# Designing an antibody against a YbjN domain protein

The starting design is an antibody Fv that sits across helices and loops of a YbjN domain-containing protein from Bacteroidota. Every structure and binding effect described here is predicted by computation, and none is measured.

Target sequence: MYEEIISRVEATLKTLGIEPSEAKTGEGQYNINKDEKTEVLVDVWSENDRTFFQVMSPVTKINDDTRIEVLKMLLEENHGMVEAAFTLIQGQIFVKETIECSAFFNQERAISVITRIAFYSETYMTKWNNV

Starting design: VH: QVQLQQSGAELVKPGASVKLSCKASGYTFTRYILYWVKQRPGQGLEWIGEISPKSGETNFNEKFKSKATLTVDKSSSTAYMQLSSLTSEDSAVYYCTRFSLSAYWGQGTLVTVSA VL: DIQMTQSPASLSVSVGETVTITCRASENILSALAWYQQKQGKSPQLLVYAASYLADGVPSRFSGSGSGTQYSLKINSLQSEDFGSYYCQHYYYESWTFGGGTKLEIK

Modelled complex:
């Protein structure tokens, strides 16, 4: 399963015009920069005989001076997103989607997740730069 | 800014060869596959093939496999396409393009094959 | 080889009208489909990628839809700057194929 999913993910990167060996940052990990400005991070891993595909992209940083209204808006946006959510790691806000891979995981699914996360990241990066 | 700068127009005789260039700037050259596209006057777009600047690996439309040769020079961030055994059917504008979650196109190179 | 059948080949319409251009793929291309606009004498410009995502800077009057083998580009409330040629293109695994194009002309 894991090796099959890696092969499908790397084929997806090629379909997206990206050299997998140049994007690879570790085992099952890829960075597919969009427009040299937006990072899109892909991670494939297995745990307990389950294989996962995750895409996330940094949107903005927060700190102790960040207004509560910004955090409230992030949580409200999470309610409106069906398959993606904002998450926080060490002060960095990401938009993220994680799926468990089945035998039916294919390029269409991978392209959809990658594309959605890249699009949301750019959308909200622009929105939060103005707040 | 990502930019693909193509070489200038070519006027060539039937049976000759021509080598077109596409210089990339504003990004890591080896990270993205480069594609080549043909457009005859007043006609649609045709994919010729692609090259990985990292490995030099190529993939071609079967129609162009014996017509076109794709290479790169990593040190100058430049891709090349050589067209051989030129005929009037090869008279066209030729584009290089980088396509992923966005697209960047060169300005095109006009090749005219005439006796 | 995956073939792309684009229709109509040409269309004469007035400013303010709504236009739909279609592409049919000979096999499932898994939404790996792009739409381009090309003005005479210019390079193609990306409008839509992954079937339905607007490229940066593309007006919201453009929209893409479809999946599997059937895809559409819709232009609402045509503007004078929308006239030109339009192409669909699959970029599904190992190859590209462009549709035959649609020439959009002012009536």
């Amino acid at each position: 399963m894991y090796e099959e999913i890696i092969s499908r993910v790397e084929a997806t990167l090629k379909t997206l015009g990206i050299e997998p060996s140049e994007a690879k940052t570790g085992e099952g990990q890829y960075n597919i920069n969009k427009d040299e400005k937006t990072e899109v991070l892909v991670d494939v891993w297995s745990e307990n005989d389950r294989t996962f595909f995750q895409v996330m992209s940094p949107v903005t940083k927060i700190n102790d001076d960040t207004r509560i209204e910004v955090l409230k808006m992030l949580l409200e946006e999470n309610h409106g997103m069906v398959e993606a959510a904002f998450t926080l790691i060490q002060g960095q806000i990401f938009v993220k989607e994680t799926i468990e891979c089945s035998a039916f995981f294919n390029q269409e699914r991978a392209i959809s997740v990658i594309t959605r996360i890249a699009f949301y990241s750019e959308t909200y990066m622009t929105k939060w730069n103005n707040v | 800014q990502v930019q693909l700068q193509q070489s200038g127009a070519e006027l060539v005789k039937p049976g000759a060869s021509v080598k077109l260039s596409c210089k990339a700037s504003g990004y890591t050259f080896t990270r993205y596959i480069l594609y080549w596209v043909k457009q005859r006057p007043g006609q649609g777009l045709e994919w010729i093939g692609e090259i990985s600047p990292k490995s030099g690996e190529t993939n071609f439309n079967e129609k162009f496999k014996s017509k076109a040769t794709l290479t790169v020079d990593k040190s100058s961030s430049t891709a090349y396409m050589q067209l051989s055994s030129l005929t009037s059917e090869d008279s066209a504008v030729y584009y290089c393009t980088r396509f992923s979650l966005s697209a960047y196109w060169g300005q095109g190179t006009l090749v005219t094959v005439s006796a | 080889d995956i073939q792309m059948t684009q229709s109509p080949a040409s269309l004469s319409v007035s400013v303010g009208e709504t236009v739909t251009i279609t592409c049919r793929a000979s096999e499932n291309i898994l939404s790996a489909l792009a739409w381009y606009q090309q003005k005479q004498g210019k390079s193609p410009q990306l409008l839509v990628y992954a079937a339905s995502y607007l490229a940066d800077g593309v007006p919201s009057r453009f929209s893409g839809s479809g999946s599997g083998t059937q895809y559409s580009l819709k232009i609402n409330s045509l503007q004078s700057e929308d006239f030109g040629s339009y192409y669909c293109q699959h970029y599904y695994y190992e190859s590209w194929t462009f549709g035959g194009g649609t020439k959009l002309e002012i009536k």

Antibody residues are marked HC (heavy chain) or LC (light chain) and numbered sequentially along each chain. Unmarked residues belong to the target.

CDR-H1 lies along a target loop, with backbone hydrogen bonds from HC Ile33 to Gly17 and from HC Arg31 to Glu19. HC Lys54 and HC Arg98 form salt bridges with Glu22 and Glu36, and HC Leu101 rests against Lys34. The light chain covers helices, with LC Tyr91 on Thr15, LC Leu30 on Glu108, and LC Tyr53 on Thr115, Arg116 and Phe119. Each round is judged against the current lead, initially this design.

## CDR-H3 and the surrounding loops

What comes of aspartate in place of HC Tyr35 and asparagine in place of LC Leu30? The design ranks worse. LC Asn30 still lies against Glu108, but HC Asp35 loses the tyrosine's faint contact with Lys14 and Gly17. HC Ser100 gains a hydrogen bond to the Leu16 backbone, while HC Arg98 loses its salt bridge. A charge at the base of CDR-H1 may unsettle nearby loops, though neither mutation is tested alone.

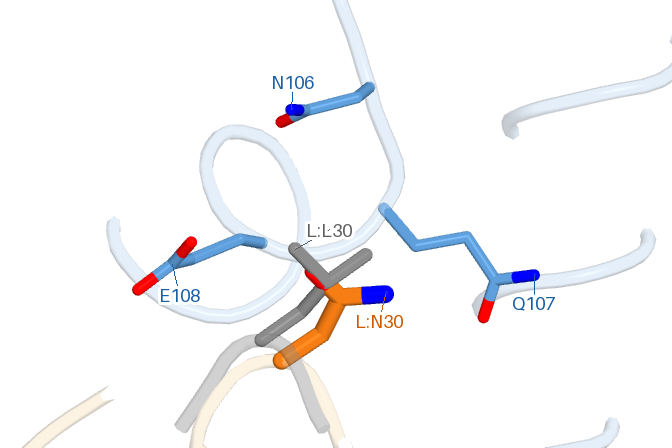
Asparagine (orange) in place of LC Leu30 (gray), with target residues Asn106, Gln107 and Glu108 in blue. Throughout, dashed lines are the polar contacts of just the one model drawn; some don't hold up in repeat predictions, and the text doesn't count them.

How does the design fare with serine in place of HC Phe99 and threonine in place of LC Ser31? Its rank is about the same. Both positions only graze the target before and after, the first at Leu16 and Gly17, the second at Glu108. HC Tyr27 leaves Glu36 at no evident cost.

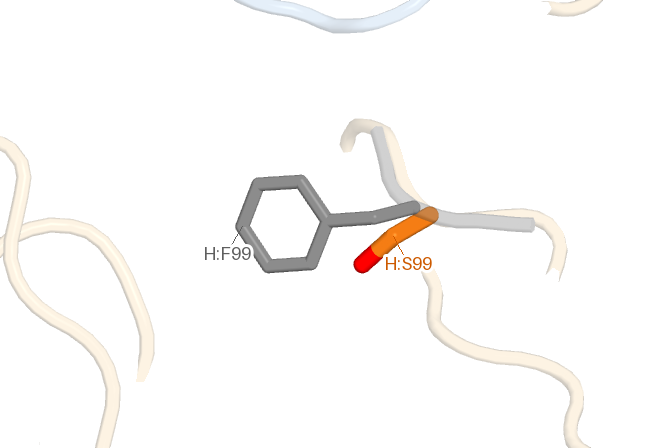
Serine in place of HC Phe99, with no target residue near enough to draw.

What does tryptophan in place of HC Ser100 do? Predicted binding is weaker. The serine rests on Ile18, whereas the tryptophan also reaches Leu16, Ile32, Asn33, Lys34 and Ile114 and hydrogen-bonds to the target backbone. Yet HC Tyr27 and HC Arg98 both lose Glu36. The large ring probably wins its contacts by displacing its neighbors.

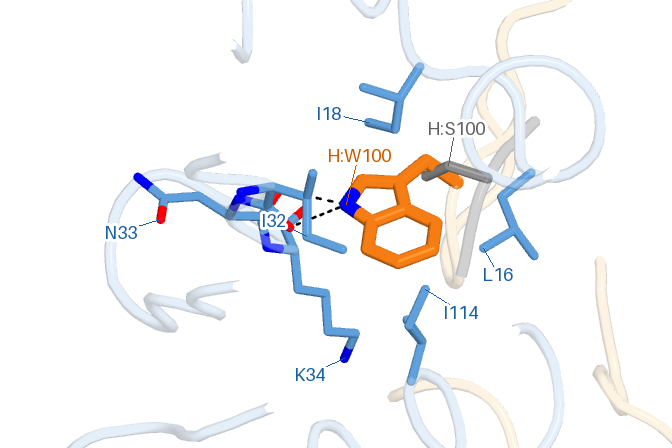
Tryptophan in place of HC Ser100, amid Leu16, Ile18, Ile32, Asn33, Lys34 and Ile114.

What about methionine in place of LC Leu30 and aspartate in place of LC Ser31? Predicted binding hardly changes. Methionine covers Glu108 as leucine does, and aspartate gives up only a marginal contact with that similarly charged residue.

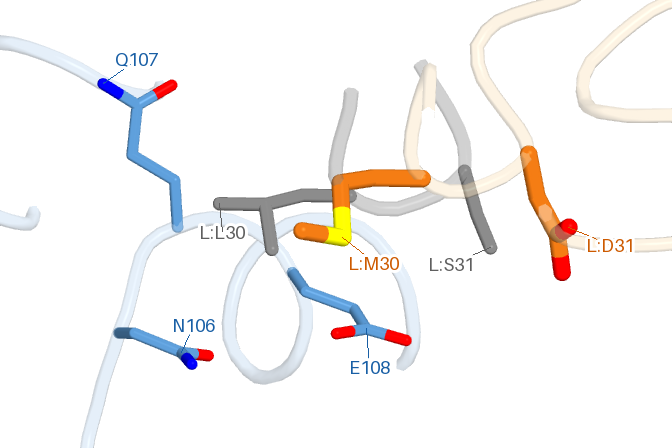
Methionine and aspartate in place of LC Leu30 and LC Ser31, near Asn106, Gln107 and Glu108.

How does CDR-H3 respond to leucine in place of HC Phe99 and arginine in place of HC Leu101? The modelled interface deteriorates sharply, and the antibody can no longer be placed reliably. Since HC position 99 tolerates serine, suspicion falls on the arginine, which brings a positive charge where leucine lay against the positive Lys34. That remains an inference.

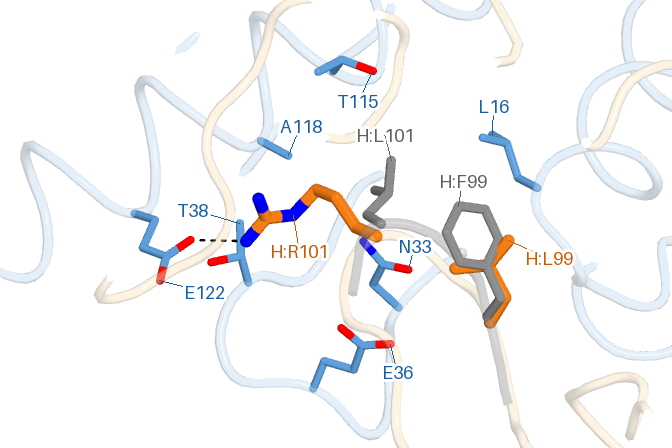
Leucine and arginine in place of HC Phe99 and HC Leu101, with Leu16, Asn33, Glu36, Thr38, Thr115, Ala118 and Glu122.

## Around the Gly17 loop and the helical face

What follows from tryptophan in place of HC Ile33? The ranking holds steady. Tryptophan keeps the packing and backbone hydrogen bond at Gly17 and adds a hydrogen bond to Glu19. An exposed bond like this competes with water, which may be why it adds little.

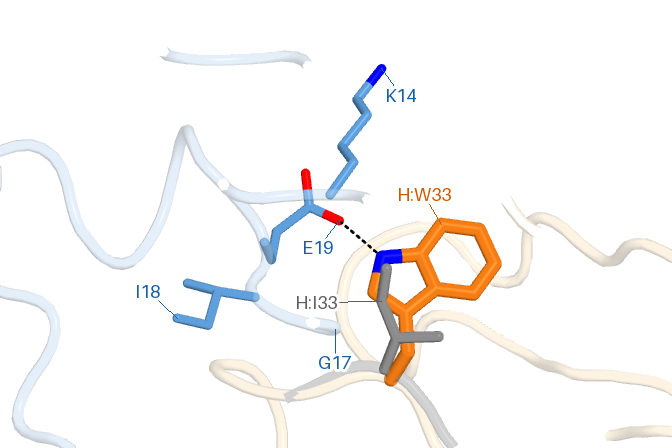
Tryptophan in place of HC Ile33, beside Lys14, Gly17, Ile18 and Glu19.

And threonine in place of HC Ile33, with leucine in place of LC Tyr49? The pair is expected to make little difference. Threonine preserves both Gly17 contacts, and the framework leucine stays on Thr115 while trading Lys34 for Phe119. HC Tyr27 and HC Arg98 lose Glu36 here too, so that loss alone need not lower the rank.

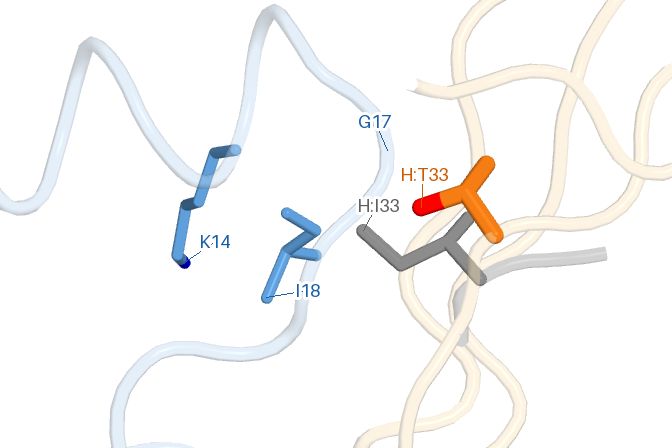
Threonine in place of HC Ile33, beside Lys14, Gly17 and Ile18.

What happens with leucine in place of LC Ser31 and serine in place of LC Tyr91? The design ranks far worse, with no trustworthy model of the complex. Serine removes the ring that covered Thr15 and may have braced CDR-L3, while leucine adds a greasy group near Glu108. Either could be responsible.

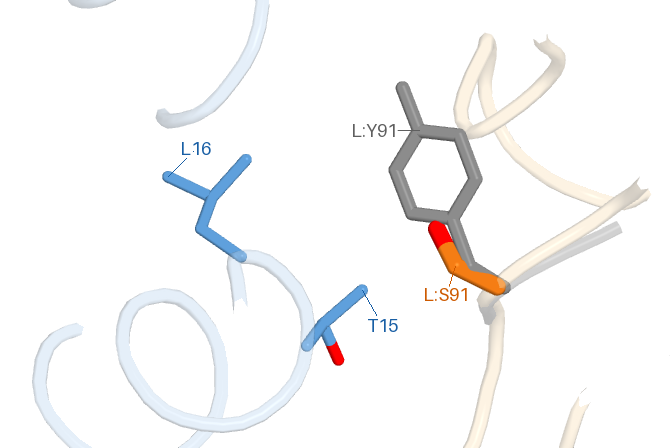
Serine in place of LC Tyr91, near Thr15 and Leu16.

What is the effect of aspartate in place of HC Ser52 and glutamine in place of LC Leu30? Predicted binding stays level. Aspartate exchanges a hydrogen bond to Glu19 for a salt bridge with Lys14, but sits close to Glu19's negative charge, so attraction and repulsion may cancel. Glutamine stays on Glu108 and bonds to its backbone, while LC Tyr91 slips off Thr15.

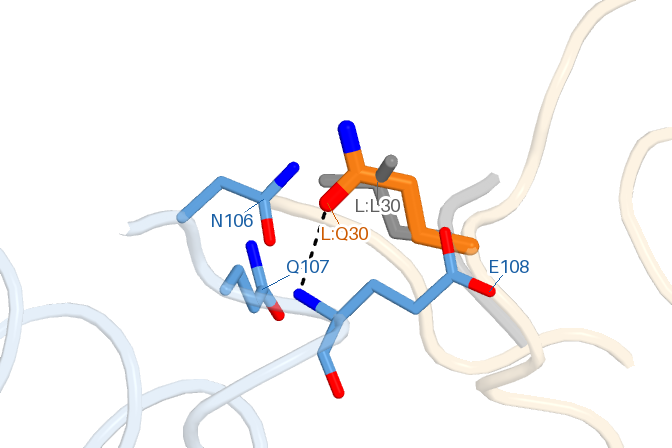
Glutamine in place of LC Leu30, near Asn106, Gln107 and Glu108.

How do tyrosine in place of HC Arg98 and threonine in place of LC Tyr93 perform? Together they are expected to hurt. The neutral tyrosine cannot sustain the Glu36 salt bridge, and the short threonine loses a light touch on Thr15 and Gln107. LC Tyr91 also leaves Thr15. These losses plausibly outweigh a new hydrogen bond from HC Ser100 to the Leu16 backbone.

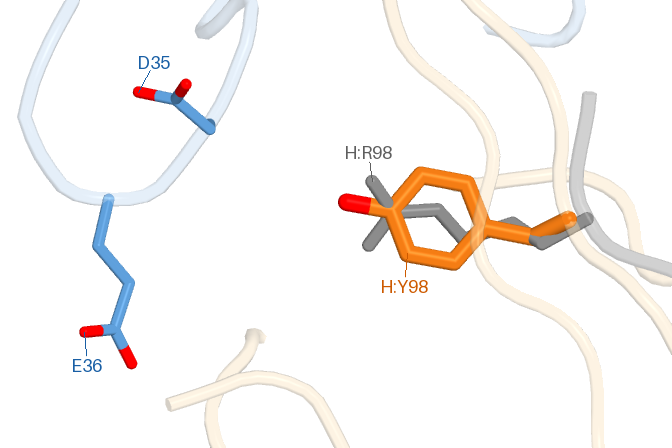
Tyrosine in place of HC Arg98, near Asp35 and Glu36.

What results from phenylalanine in place of both HC Ile33 and LC Tyr53? The modelled interface improves, and this becomes the current lead. HC Phe33 retains the Gly17 contacts and extends over Glu19, while HC Leu101 gains Leu16. LC Phe53 meets the same residues as the tyrosine. A flat ring can lie close to glycine, though tryptophan's lack of benefit suggests that the exact fit matters.

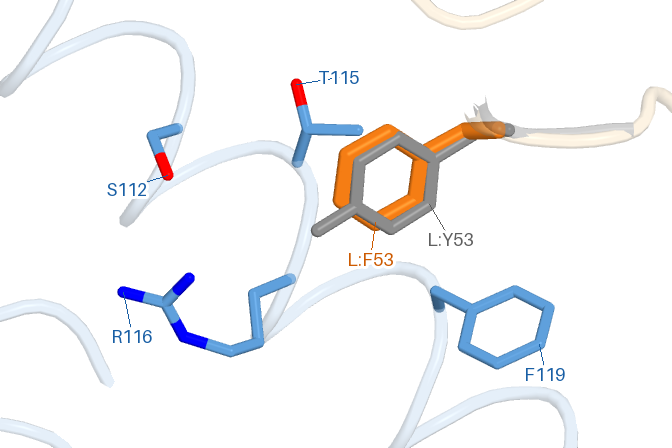
Phenylalanine in place of LC Tyr53, facing Ser112, Thr115, Arg116 and Phe119.

What if the current lead takes glycine in place of HC Ser102 and tyrosine in place of LC Phe53? It ranks much the same, so neither mutation is kept. Glycine drops a hydrogen bond to the Lys34 backbone, HC Ser100 gains one to Leu16, and HC Leu101 shifts from Ile114 to Thr115. Either ring covers the same helical patch, hinting, without proof, that HC Phe33 drives the previous round's gain.

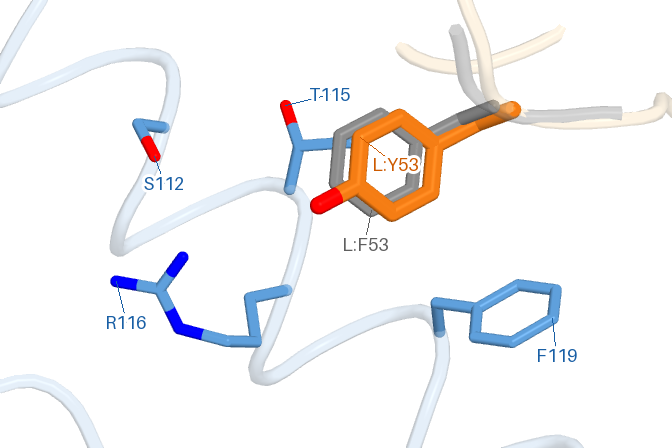
Tyrosine in place of LC Phe53, facing Ser112, Thr115, Arg116 and Phe119.

## The rim and the CDR3 loops

Where do serine in place of HC Arg31 and glycine in place of HC Lys54 leave the design? Predicted binding is stronger, and both mutations join the current lead. HC Ser31 keeps the backbone bond to Glu19, but the arginine's contacts with Glu22 and Asn31 vanish, as do the lysine's salt bridge and the packing of HC Phe33 on Glu19. Instead, HC Ser55 hydrogen-bonds to Glu19, and HC Glu57 pairs with Lys14 despite the nearby Glu19 charge. Removing two long side chains may let CDR-H2 settle more favorably.

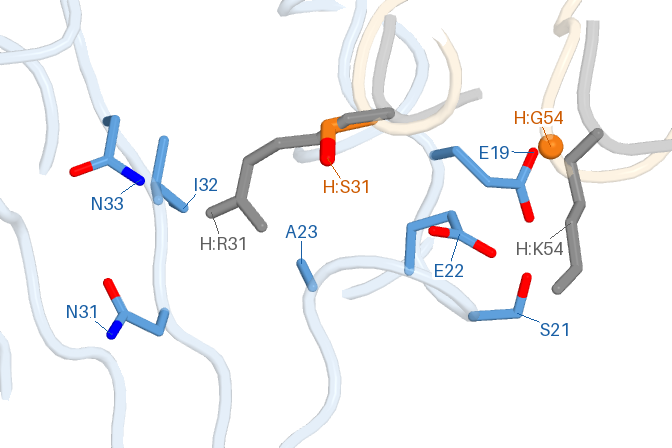
Serine and glycine in place of HC Arg31 and HC Lys54, with Glu19, Ser21, Glu22, Ala23, Asn31, Ile32 and Asn33.

What do arginine in place of HC Ser100 and asparagine in place of LC Ala50 bring? Predicted binding is much weaker. Where serine only brushes Leu16, arginine reaches Ile18, Asn33 and Glu36, forming a salt bridge with the last. Asparagine adds Ile111 to the existing Thr115 contact. CDR-H1 picks up Asp35, but HC Tyr32 loses Asn33, HC Leu101 loses Lys34, and LC Tyr93 loses its backbone bond to Thr15. As with tryptophan, bulk at HC position 100 may shift the fit, though the asparagine could share the blame.

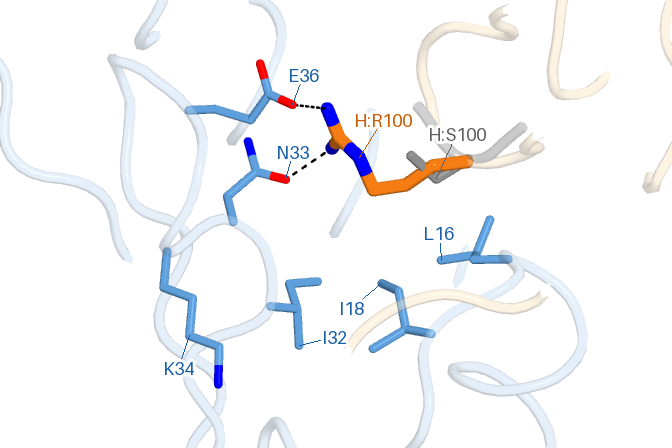
Arginine in place of HC Ser100, amid Leu16, Ile18, Ile32, Asn33, Lys34 and Glu36.

What does leucine in place of LC Tyr92 change? The design ranks better and becomes the current lead. Both side chains only skim Thr15 and Gln107, but the neighboring LC Tyr93 now rests on Lys14 and Thr15. The benefit therefore looks indirect, perhaps because leucine gives that ring room to settle.

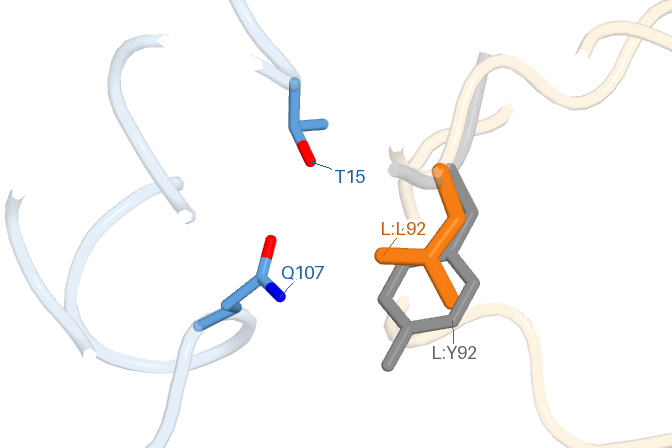
Leucine in place of LC Tyr92, near Thr15 and Gln107.

## The interface as a whole

The best design carries HC Ser31, HC Phe33, HC Gly54, LC Phe53 and LC Leu92. It ranks far better than the start, and its interface is predicted with confidence.

Final design: VH: QVQLQQSGAELVKPGASVKLSCKASGYTFTSYFLYWVKQRPGQGLEWIGEISPGSGETNFNEKFKSKATLTVDKSSSTAYMQLSSLTSEDSAVYYCTRFSLSAYWGQGTLVTVSA VL: DIQMTQSPASLSVSVGETVTITCRASENILSALAWYQQKQGKSPQLLVYAASFLADGVPSRFSGSGSGTQYSLKINSLQSEDFGSYYCQHYLYESWTFGGGTKLEIK

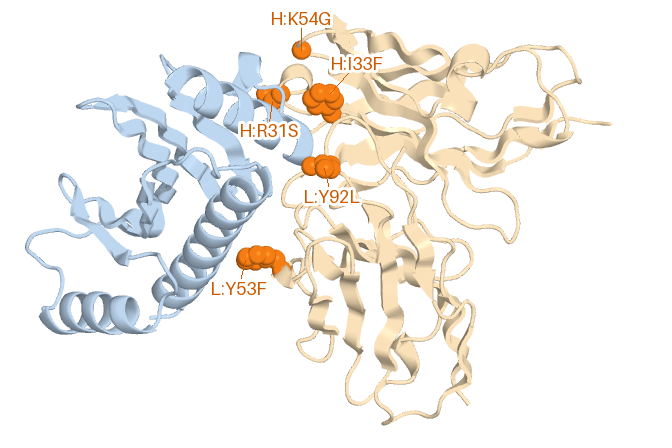
The whole final complex, with the target pale blue, the antibody pale orange and the side chains that differ from the start as orange spheres.

The predictions favor a binder that follows the backbone from Gly17 to Glu19, with phenylalanine at HC 33 and small residues at HC 31 and 54. Serines at HC 52 and 55 serve Glu19, HC Glu57 meets Lys14, and HC Arg98 meets Glu36. In CDR-H3, a small residue suits HC 100, and leucine suits HC 101 against Lys34.

On the helices, they favor an aromatic ring at LC 53 over Thr115, Arg116 and Phe119, and tyrosines at LC 91 and 93 around Thr15, with leucine between them. LC 30 appears permissive.

The clearest thing to avoid is bulk at HC 100. Charge at HC 35 or 101, replacing HC Arg98, enlarging LC 50, leucine at LC 31 and shrinking LC 91 or 93 are also suspect, although each appears only in a paired mutation. On this target, the models reward new contacts less reliably than they reward a well-settled fit of whole loops.